Engineer: The target is RsmD, a 16S rRNA methyltransferase from Candidatus Omnitrophota: MRILSGELKGRNILSLQGIRPVSERVRKSCFDILGSQVKDKKILDLFAGSGSLGFEAISRGGRECVFIDSQRRVLSVVEKNISCLGLELKTRAYLKDSFQAVKDFSMAKASFDLVFLDPPYYRGMLTKSLQQLGEYDIVSPSGYLVAFCYQKDPFVDEIGGFSLLVNKNYGQTLLLIYRKD

The starting nanobody, numbered sequentially like the target, is: QVQLQESGGGLVQAGGSLRLSCAASGNLRILLVVGWYRQAPGKERELVASINDRGITDYADSVKGRFTISRDNAKNTVYLQMNSLKPEDTAVYYCAARGKEGKVLNPYDYYNSVYWGQGTQVTVSS

Predicted structure:
């Protein structure tokens, strides 16, 4: 798959068999909606997969990105992409459970302006993530959460100190964008 | 342990050139990436240029076409060639590096994952 816009436009992102990234159509639409909100932002990609969301954000002018994935073979692909793109001083990759990573960041007093949530499609995973992000205060004031889930997954307009701004349906995928109150 | 020592800073007239050097006390090949940051008074450090162990470079937009980063593994040194200097390039320039091995980056230790030099002043007069 490839980066769609910005400084790295047209560059390839290595992926791993069995991991399905957000489609180019959905990714394009997501970043068209975000617009200039990406520029100079500290980004967290909590369920990184191939890292396509985080790399697109960096290409479009994001300041830095942290990638989290709990699977060694998945994170190794992210690390390879970082090396091939020359992004080692703008990015970090951590092998960690995403919920533990949020706690660790809170203890370190880390703050992120833009958080991507593309968790495995298990019931309640999105709700649990939003509640935790409200509890552990790692999202900057007026920061954004960008979530992807199945169209049948339940969601609410308000949770964890976040308010829903965008609900866009792409068939089997919903894009939800929340802002920190 | 890696120690980084910058040199080559100084006063230069606008339009001039300087070459910064960053000497590493260890084997440069153990470093995943080496880069240059700069910090003007009252501003945050910003990444200027980096070169990884594959030779892939990254530059800030403000310096593209004017600055060139390179590495000489035989001399354990990374260079920043700065051409067509402008007064806004005035800053303290810091060498920074990250190692290939033992990167157990607990998010709690986030800021300790990079080795920093002491800095060298670059002043560009109008």
């Amino acid at each position: 798959m490839r980066i769609l816009s910005g400084e790295l436009k047209g560059r390839n992102i290595l992926s791993l068999q069995g991991i399905r990234p957000v489609s180019e159509r959905v990714r394009k639409s997501c970043f068209d909606i975000l617009g200039s909100q990406v520029k100079d932002k500290k980004i967290l990609d909590l369920f990184a997969g191939s890292g396509s969301l985080g790399f697109e954000a960096i290409s479009r002018g994001g300041r830095e990105c942290v990638f989290i994935d709990s699977q060694r073979r998945v994170l190794s692909v992210v690390e390879k992409n970082i090396s091939c793109l020359g992004l080692e001083l703008k990015t970090r990759a951590y092998l960690k459970d995403s919920f533990q990573a949020v706690k660790d960041f809170s203890m370190a007093k880390a703050s992120f302006d833009l958080v991507f949530l593309d968790p495995p499609y298990y019931r309640g995973m999105l709700t649990k993530s939003l509640q935790q992000l409200g509890e552990y205060d790692i999202v900057s004031p007026s920061g954004y959460l960008v979530a992807f889930c199945y169209q049948k997954d339940p969601f609410v307009d308000e949770i964890g100190g976040f308010s829903l701004l965008v609900n866009k349906n792409y068939g089997q995928t919903l894009l939800l964008i929340y802002r920190k109150d | 342990q890696v120690q980084l020592q910058e040199s080559g800073g100084g006063l230069v007239q606008a339009g001039g050139s300087l070459r910064l050097s960053c000497a590493a006390s260890g084997n440069l090949r153990i470093l995943l990436v080496v880069g240059w940051y700069r910090q003007a008074p009252g501003k945050e450090r910003e990444l200027v240029a980096s070169i990884n162990d594959r030779g892939i470079t990254d530059y800030a937009d403000s310096v593209k076409g004017r600055f060139t980063i390179s590495r000489d593994n035989a001399k354990n040194t990374v260079y920043l060639q700065m051409n067509s200097l402008k007064p806004e390039d005035t800053a303290v320039y810091y060498c920074a590096a990250r190692g290939k091995e033992g990167k157990v980056l607990n998010p709690y230790d986030y800021y300790n994952s990079v080795y920093w030099g002491q800095g060298t002043q670059v002043t560009v007069s109008s």

Where does it sit?

Analyst: Its CDR1 and CDR2 meet the target from Ser83 to Lys90, while CDR3 reaches target Arg92, Tyr94 and Phe105. Structures and binding changes alike are computed predictions, not measurements.

Engineer: With that nanobody as the parent, what does arginine 98 to proline do?

Analyst: Predicted affinity is far lower. Binder Arg98 hydrogen-bonds to the backbone of target Glu88 and lies against Arg92 despite their like charges. The candidate has no reliable pose, plausibly because proline loses that bond and constrains CDR3.

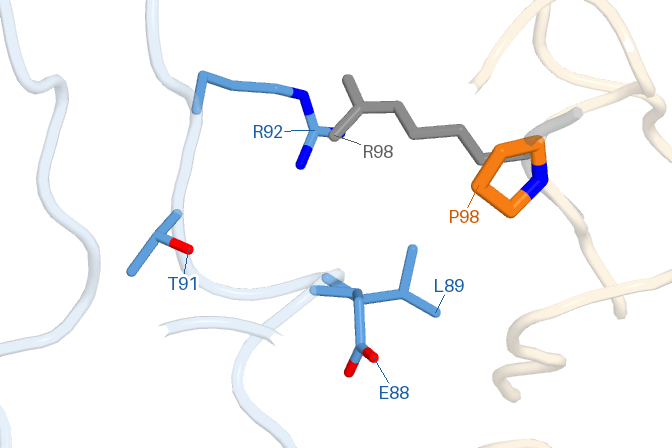
Arginine 98 to proline near target Glu88 and Arg92, with the old side chain gray, the new orange and target residues blue. Throughout, dashed lines are the polar contacts of just the one model drawn; the text follows the consensus of the predictions, so the two can differ.

Engineer: Serine 50 to alanine, with serine 113 to asparagine?

Analyst: The pair ranks far worse. Binder Ser50 rests against target Leu89, and binder Ser113 grazes target Arg92. The candidate's placement is uncertain, and neither mutation can be blamed alone.

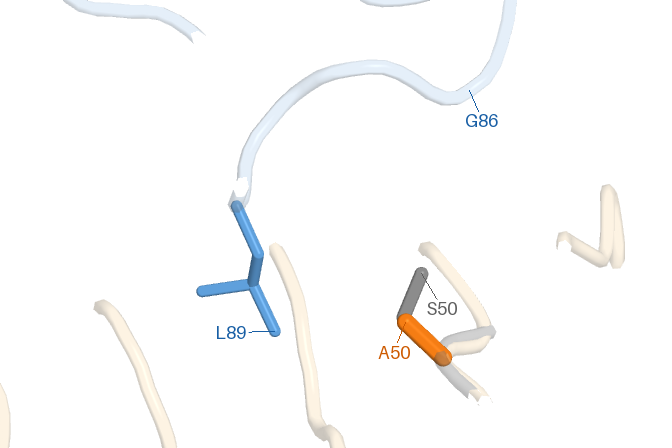
Serine 50 to alanine, overlaid on the parent's pose, near target Gly86 and Leu89.

Engineer: Leucine 105 to valine?

Analyst: It scores about level with the parent. This CDR3 leucine has no consistent contact, and valine only brushes target Tyr94 and Lys96, apparently too lightly to matter.

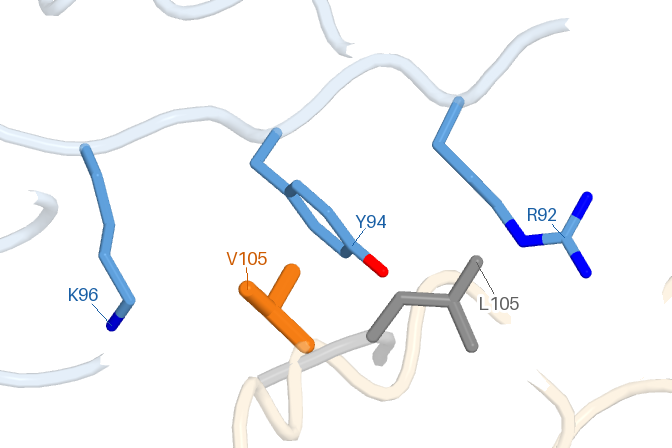
Leucine 105 to valine near target Tyr94 and Lys96.

Engineer: Aspartate 58 to asparagine, plus valine 114 to phenylalanine?

Analyst: This ranks better and becomes the parent. In CDR2, Asp58 forms a salt bridge with target Lys90 but sits near the negative Glu7. Neutral asparagine instead hydrogen-bonds to the target backbone at Leu85 and Gly86. In CDR3, phenylalanine exchanges valine's faint contact with target Arg92 for packing against Leu89. Either mutation could supply the gain.

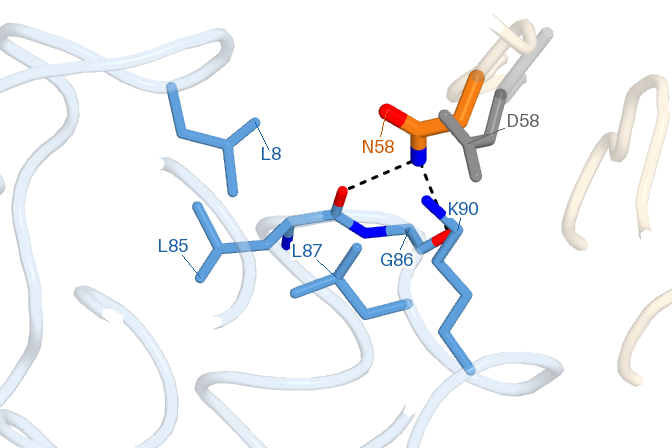
Aspartate 58 to asparagine near target Leu85, Gly86 and Lys90.

Engineer: What about asparagine 52 to serine?

Analyst: It is a far poorer predicted binder, with no dependable pose. Binder Asn52 hydrogen-bonds to target Glu88 and the backbone of Ser83. Serine is probably too short to bridge them.

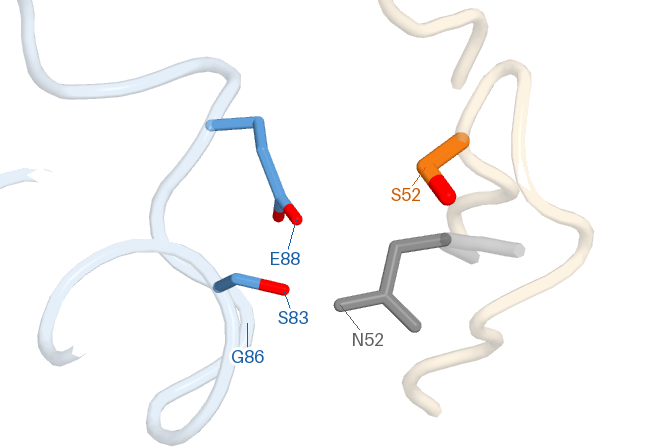
Asparagine 52 to serine near target Ser83 and Glu88.

Engineer: Leucine 32 to histidine, with asparagine 58 to serine?

Analyst: That scores below the parent. Histidine keeps leucine's packing against target Glu88 and adds a hydrogen bond, but serine loses the backbone bonds to target Leu85 and Gly86. Binder Ile56 also leaves target Gly86, while binder Asp61 meets target Glu7. The CDR2 losses may dominate, though the mutations are not separated.

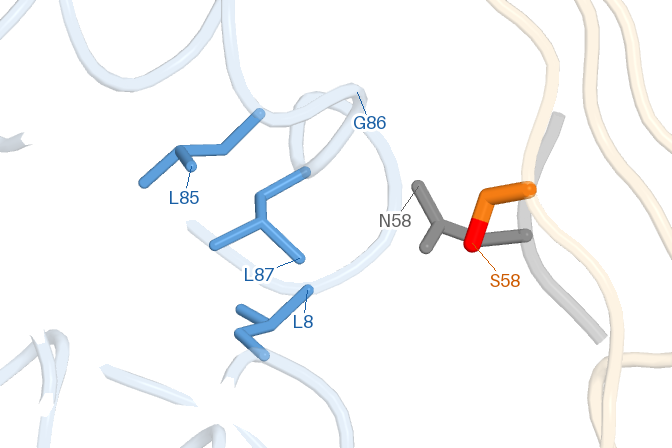
Asparagine 58 to serine near target Leu85 and Gly86.

Engineer: Serine 50 to glutamine and proline 107 to valine?

Analyst: Predicted affinity is about unchanged. Where serine now skims the target, glutamine hydrogen-bonds to its Glu88 and the backbone of Gly86 and Leu89. Valine, like proline, rests on target Tyr94 and Phe105. Binder Ile56, Lys64 and Tyr108 lose contacts, possibly offsetting the new bonds.

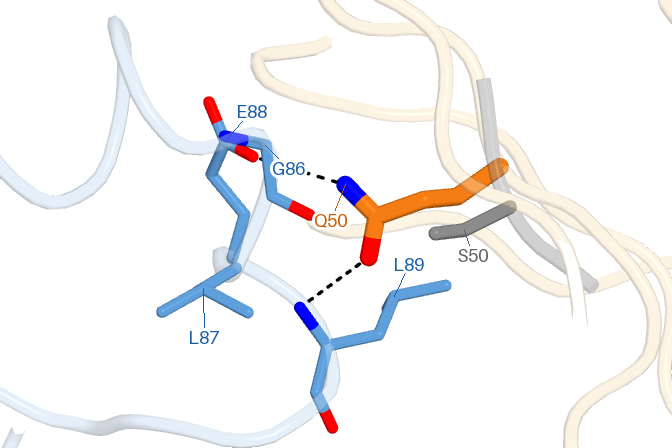
Serine 50 to glutamine near target Gly86, Glu88 and Leu89.

Engineer: Tyrosine 108 to proline?

Analyst: It ranks about the same. Both residues lie against target Ala108 and Ala110, so the aromatic ring seems dispensable. Binder Lys64 loses its salt bridge to target Glu7 without evident cost.

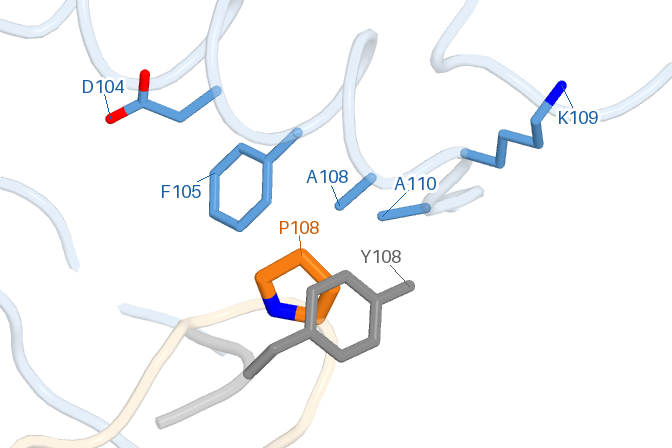
Tyrosine 108 to proline near target Ala108 and Ala110.

Engineer: Leucine 105 to arginine?

Analyst: The candidate scores alongside the parent. Leucine grazes target Tyr94 and Lys96, while arginine bonds to Tyr94 through its own backbone, which suggests the charged side chain adds little.

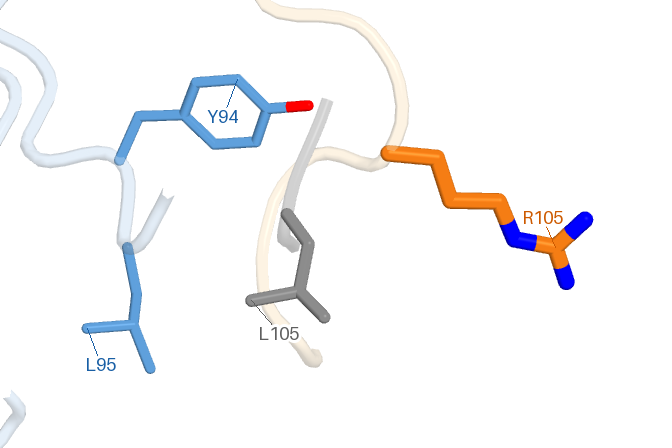
Leucine 105 to arginine near target Tyr94 and Leu95.

Engineer: Valine 34 to methionine, with tyrosine 110 to histidine?

Analyst: Predicted affinity hardly moves. Either residue at binder position 34 only brushes target Leu89. Histidine keeps tyrosine's packing on target Arg92 and bonds to the target backbone at Leu89 instead of Glu88 and Thr91, perhaps an even trade.

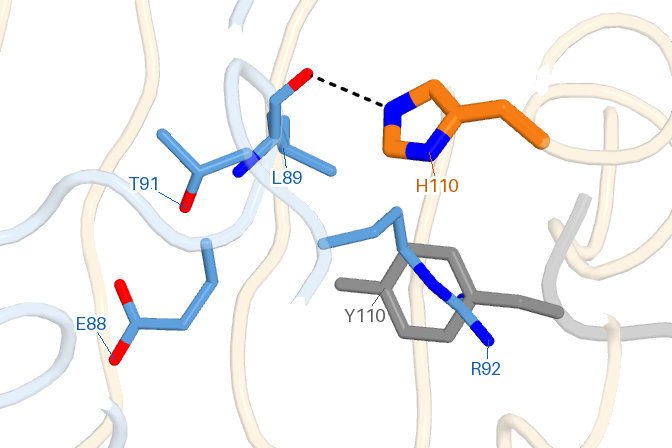
Tyrosine 110 to histidine, with the parent overlaid on the new pose, near target Glu88, Leu89, Thr91 and Arg92.

Engineer: Isoleucine 56 to proline?

Analyst: It ranks far worse and cannot be placed with confidence. Binder Ile56 covers target Cys84 and Gly86. Proline may distort CDR2 between the hydrogen-bonding Asn52 and Asn58.

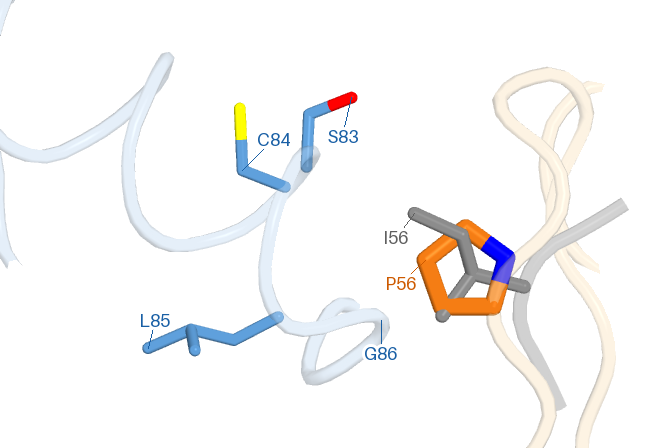
Isoleucine 56 to proline, overlaid on the parent's pose, near target Cys84 and Gly86.

Engineer: Isoleucine 56 to tyrosine, together with tyrosine 111 to lysine?

Analyst: This scores far below the parent, with no trustworthy pose. A ring may be too bulky for isoleucine's place against target Cys84 and Gly86. Binder Tyr111 only skims target Glu64, but its replacement could also contribute.

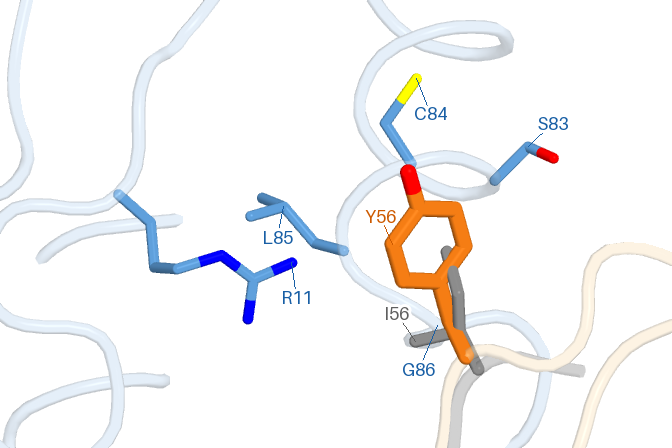
Isoleucine 56 to tyrosine near target Cys84 and Gly86.

Engineer: Leucine 105 to phenylalanine?

Analyst: Predicted affinity is higher, and this becomes the parent. Leucine scarcely reaches target Tyr94 and Lys96, whereas phenylalanine packs against both, plus target Ala101, Asp104 and Phe105. Since valine and arginine make little difference, a broad, flat ring seems to suit this partly aromatic patch. The gain comes despite lost contacts at binder Ile56, Lys64 and Tyr108, and binder Glu44 nearing the like-charged target Asp40.

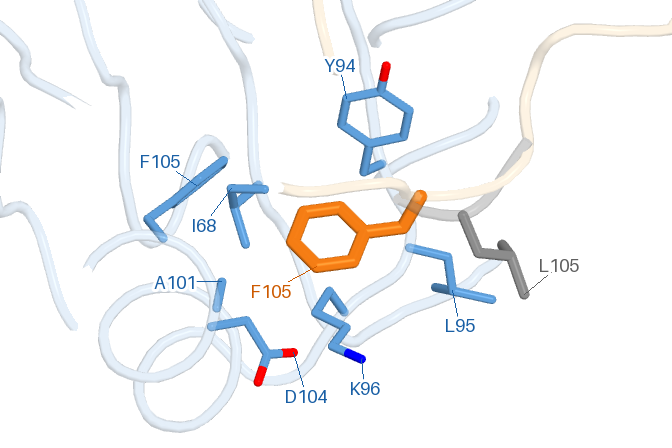
Leucine 105 to phenylalanine near target Tyr94, Lys96, Asp104 and Phe105.

Engineer: Valine 33 to alanine?

Analyst: It is a better predicted binder and is carried forward. Alanine keeps this CDR1 position's packing on target Glu88 and Leu89. Binder Arg98 gains packing on target Glu88, and binder Ser113 a hydrogen bond to target Arg92, so the smaller side chain may let CDR3 settle closer.

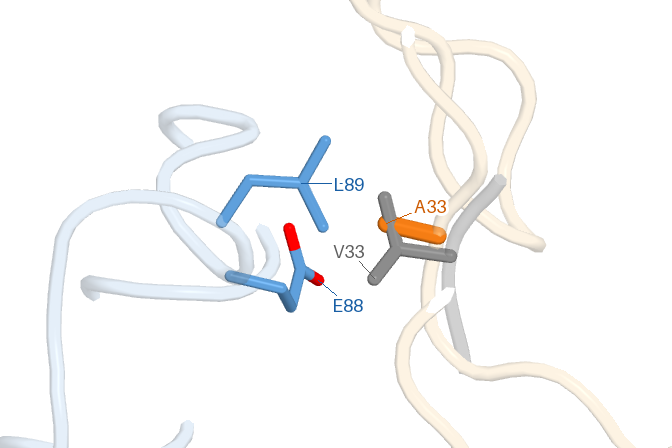
Valine 33 to alanine near target Glu88 and Leu89.

Engineer: Isoleucine 56 to valine?

Analyst: It ranks level with the parent. Both residues sit against target Gly86. Unlike proline or tyrosine, valine keeps a compact, branched shape, which appears sufficient.

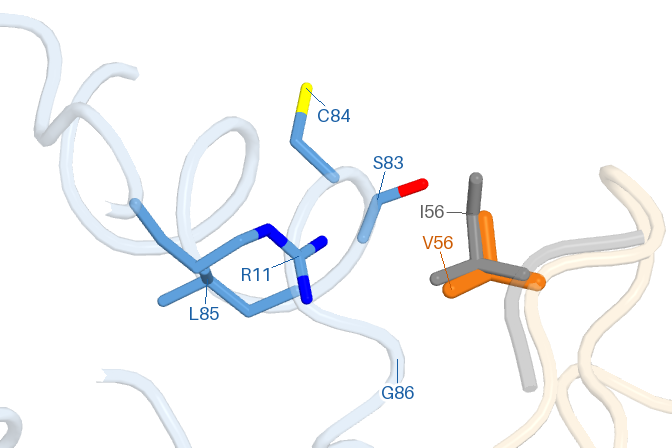
Isoleucine 56 to valine near target Cys84 and Gly86.

Engineer: Tyrosine 111 to arginine?

Analyst: Predicted affinity stays about the same. In this parent, tyrosine lies against target Glu64, Val66 and Arg92 and bonds to the backbone of Cys65 and Val66. Arginine substitutes a salt bridge with Glu64, which may compensate.

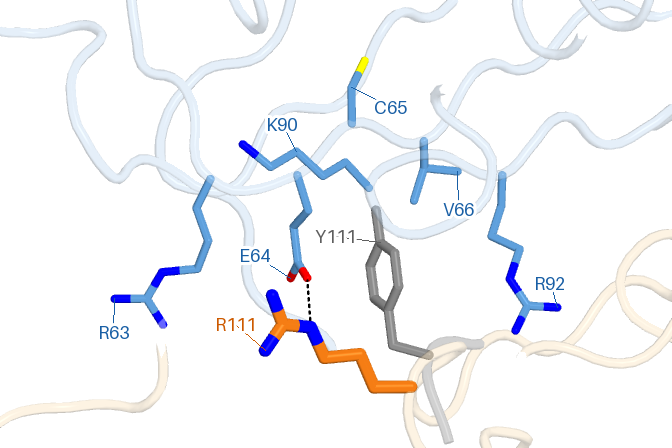
Tyrosine 111 to arginine near target Glu64, Cys65, Val66 and Arg92.

Engineer: Which design comes out best?

Analyst: The one carrying Ala33, Asn58, Phe105 and Phe114. It ranks far better than the start and has a confident predicted interface: QVQLQESGGGLVQAGGSLRLSCAASGNLRILLAVGWYRQAPGKERELVASINDRGITNYADSVKGRFTISRDNAKNTVYLQMNSLKPEDTAVYYCAARGKEGKVFNPYDYYNSFYWGQGTQVTVSS

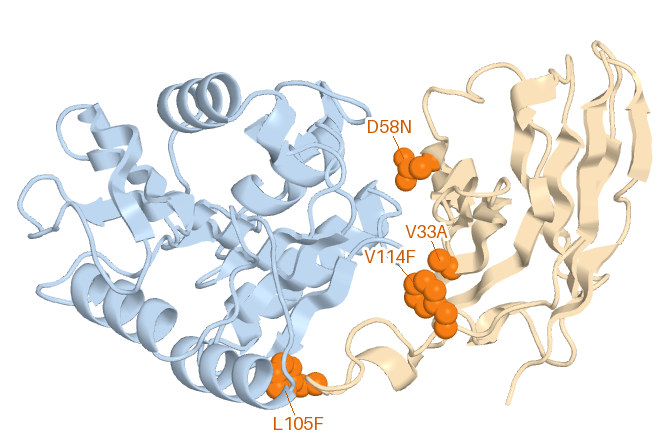
The final complex, with the target pale blue, the binder pale orange and side chains differing from the start as orange spheres.

Engineer: What does this target want from a binder?

Analyst: The predictions favor hydrogen bonds to the target backbone between Ser83 and Thr91, supplied by binder Asn52, Asn58 and Arg98. Around these they favor a small residue at binder position 33, a branched aliphatic one at 56, and phenylalanine at 105 against target Tyr94 and Phe105. Binder Phe114 covers target Leu89, though its benefit is only seen together with Asn58.

Binder positions 108 and 111 tolerate proline and arginine respectively, and extra hydrogen bonds do not always raise predicted affinity. The predictions argue against shortening binder Asn52 to serine or putting proline at 56 or 98.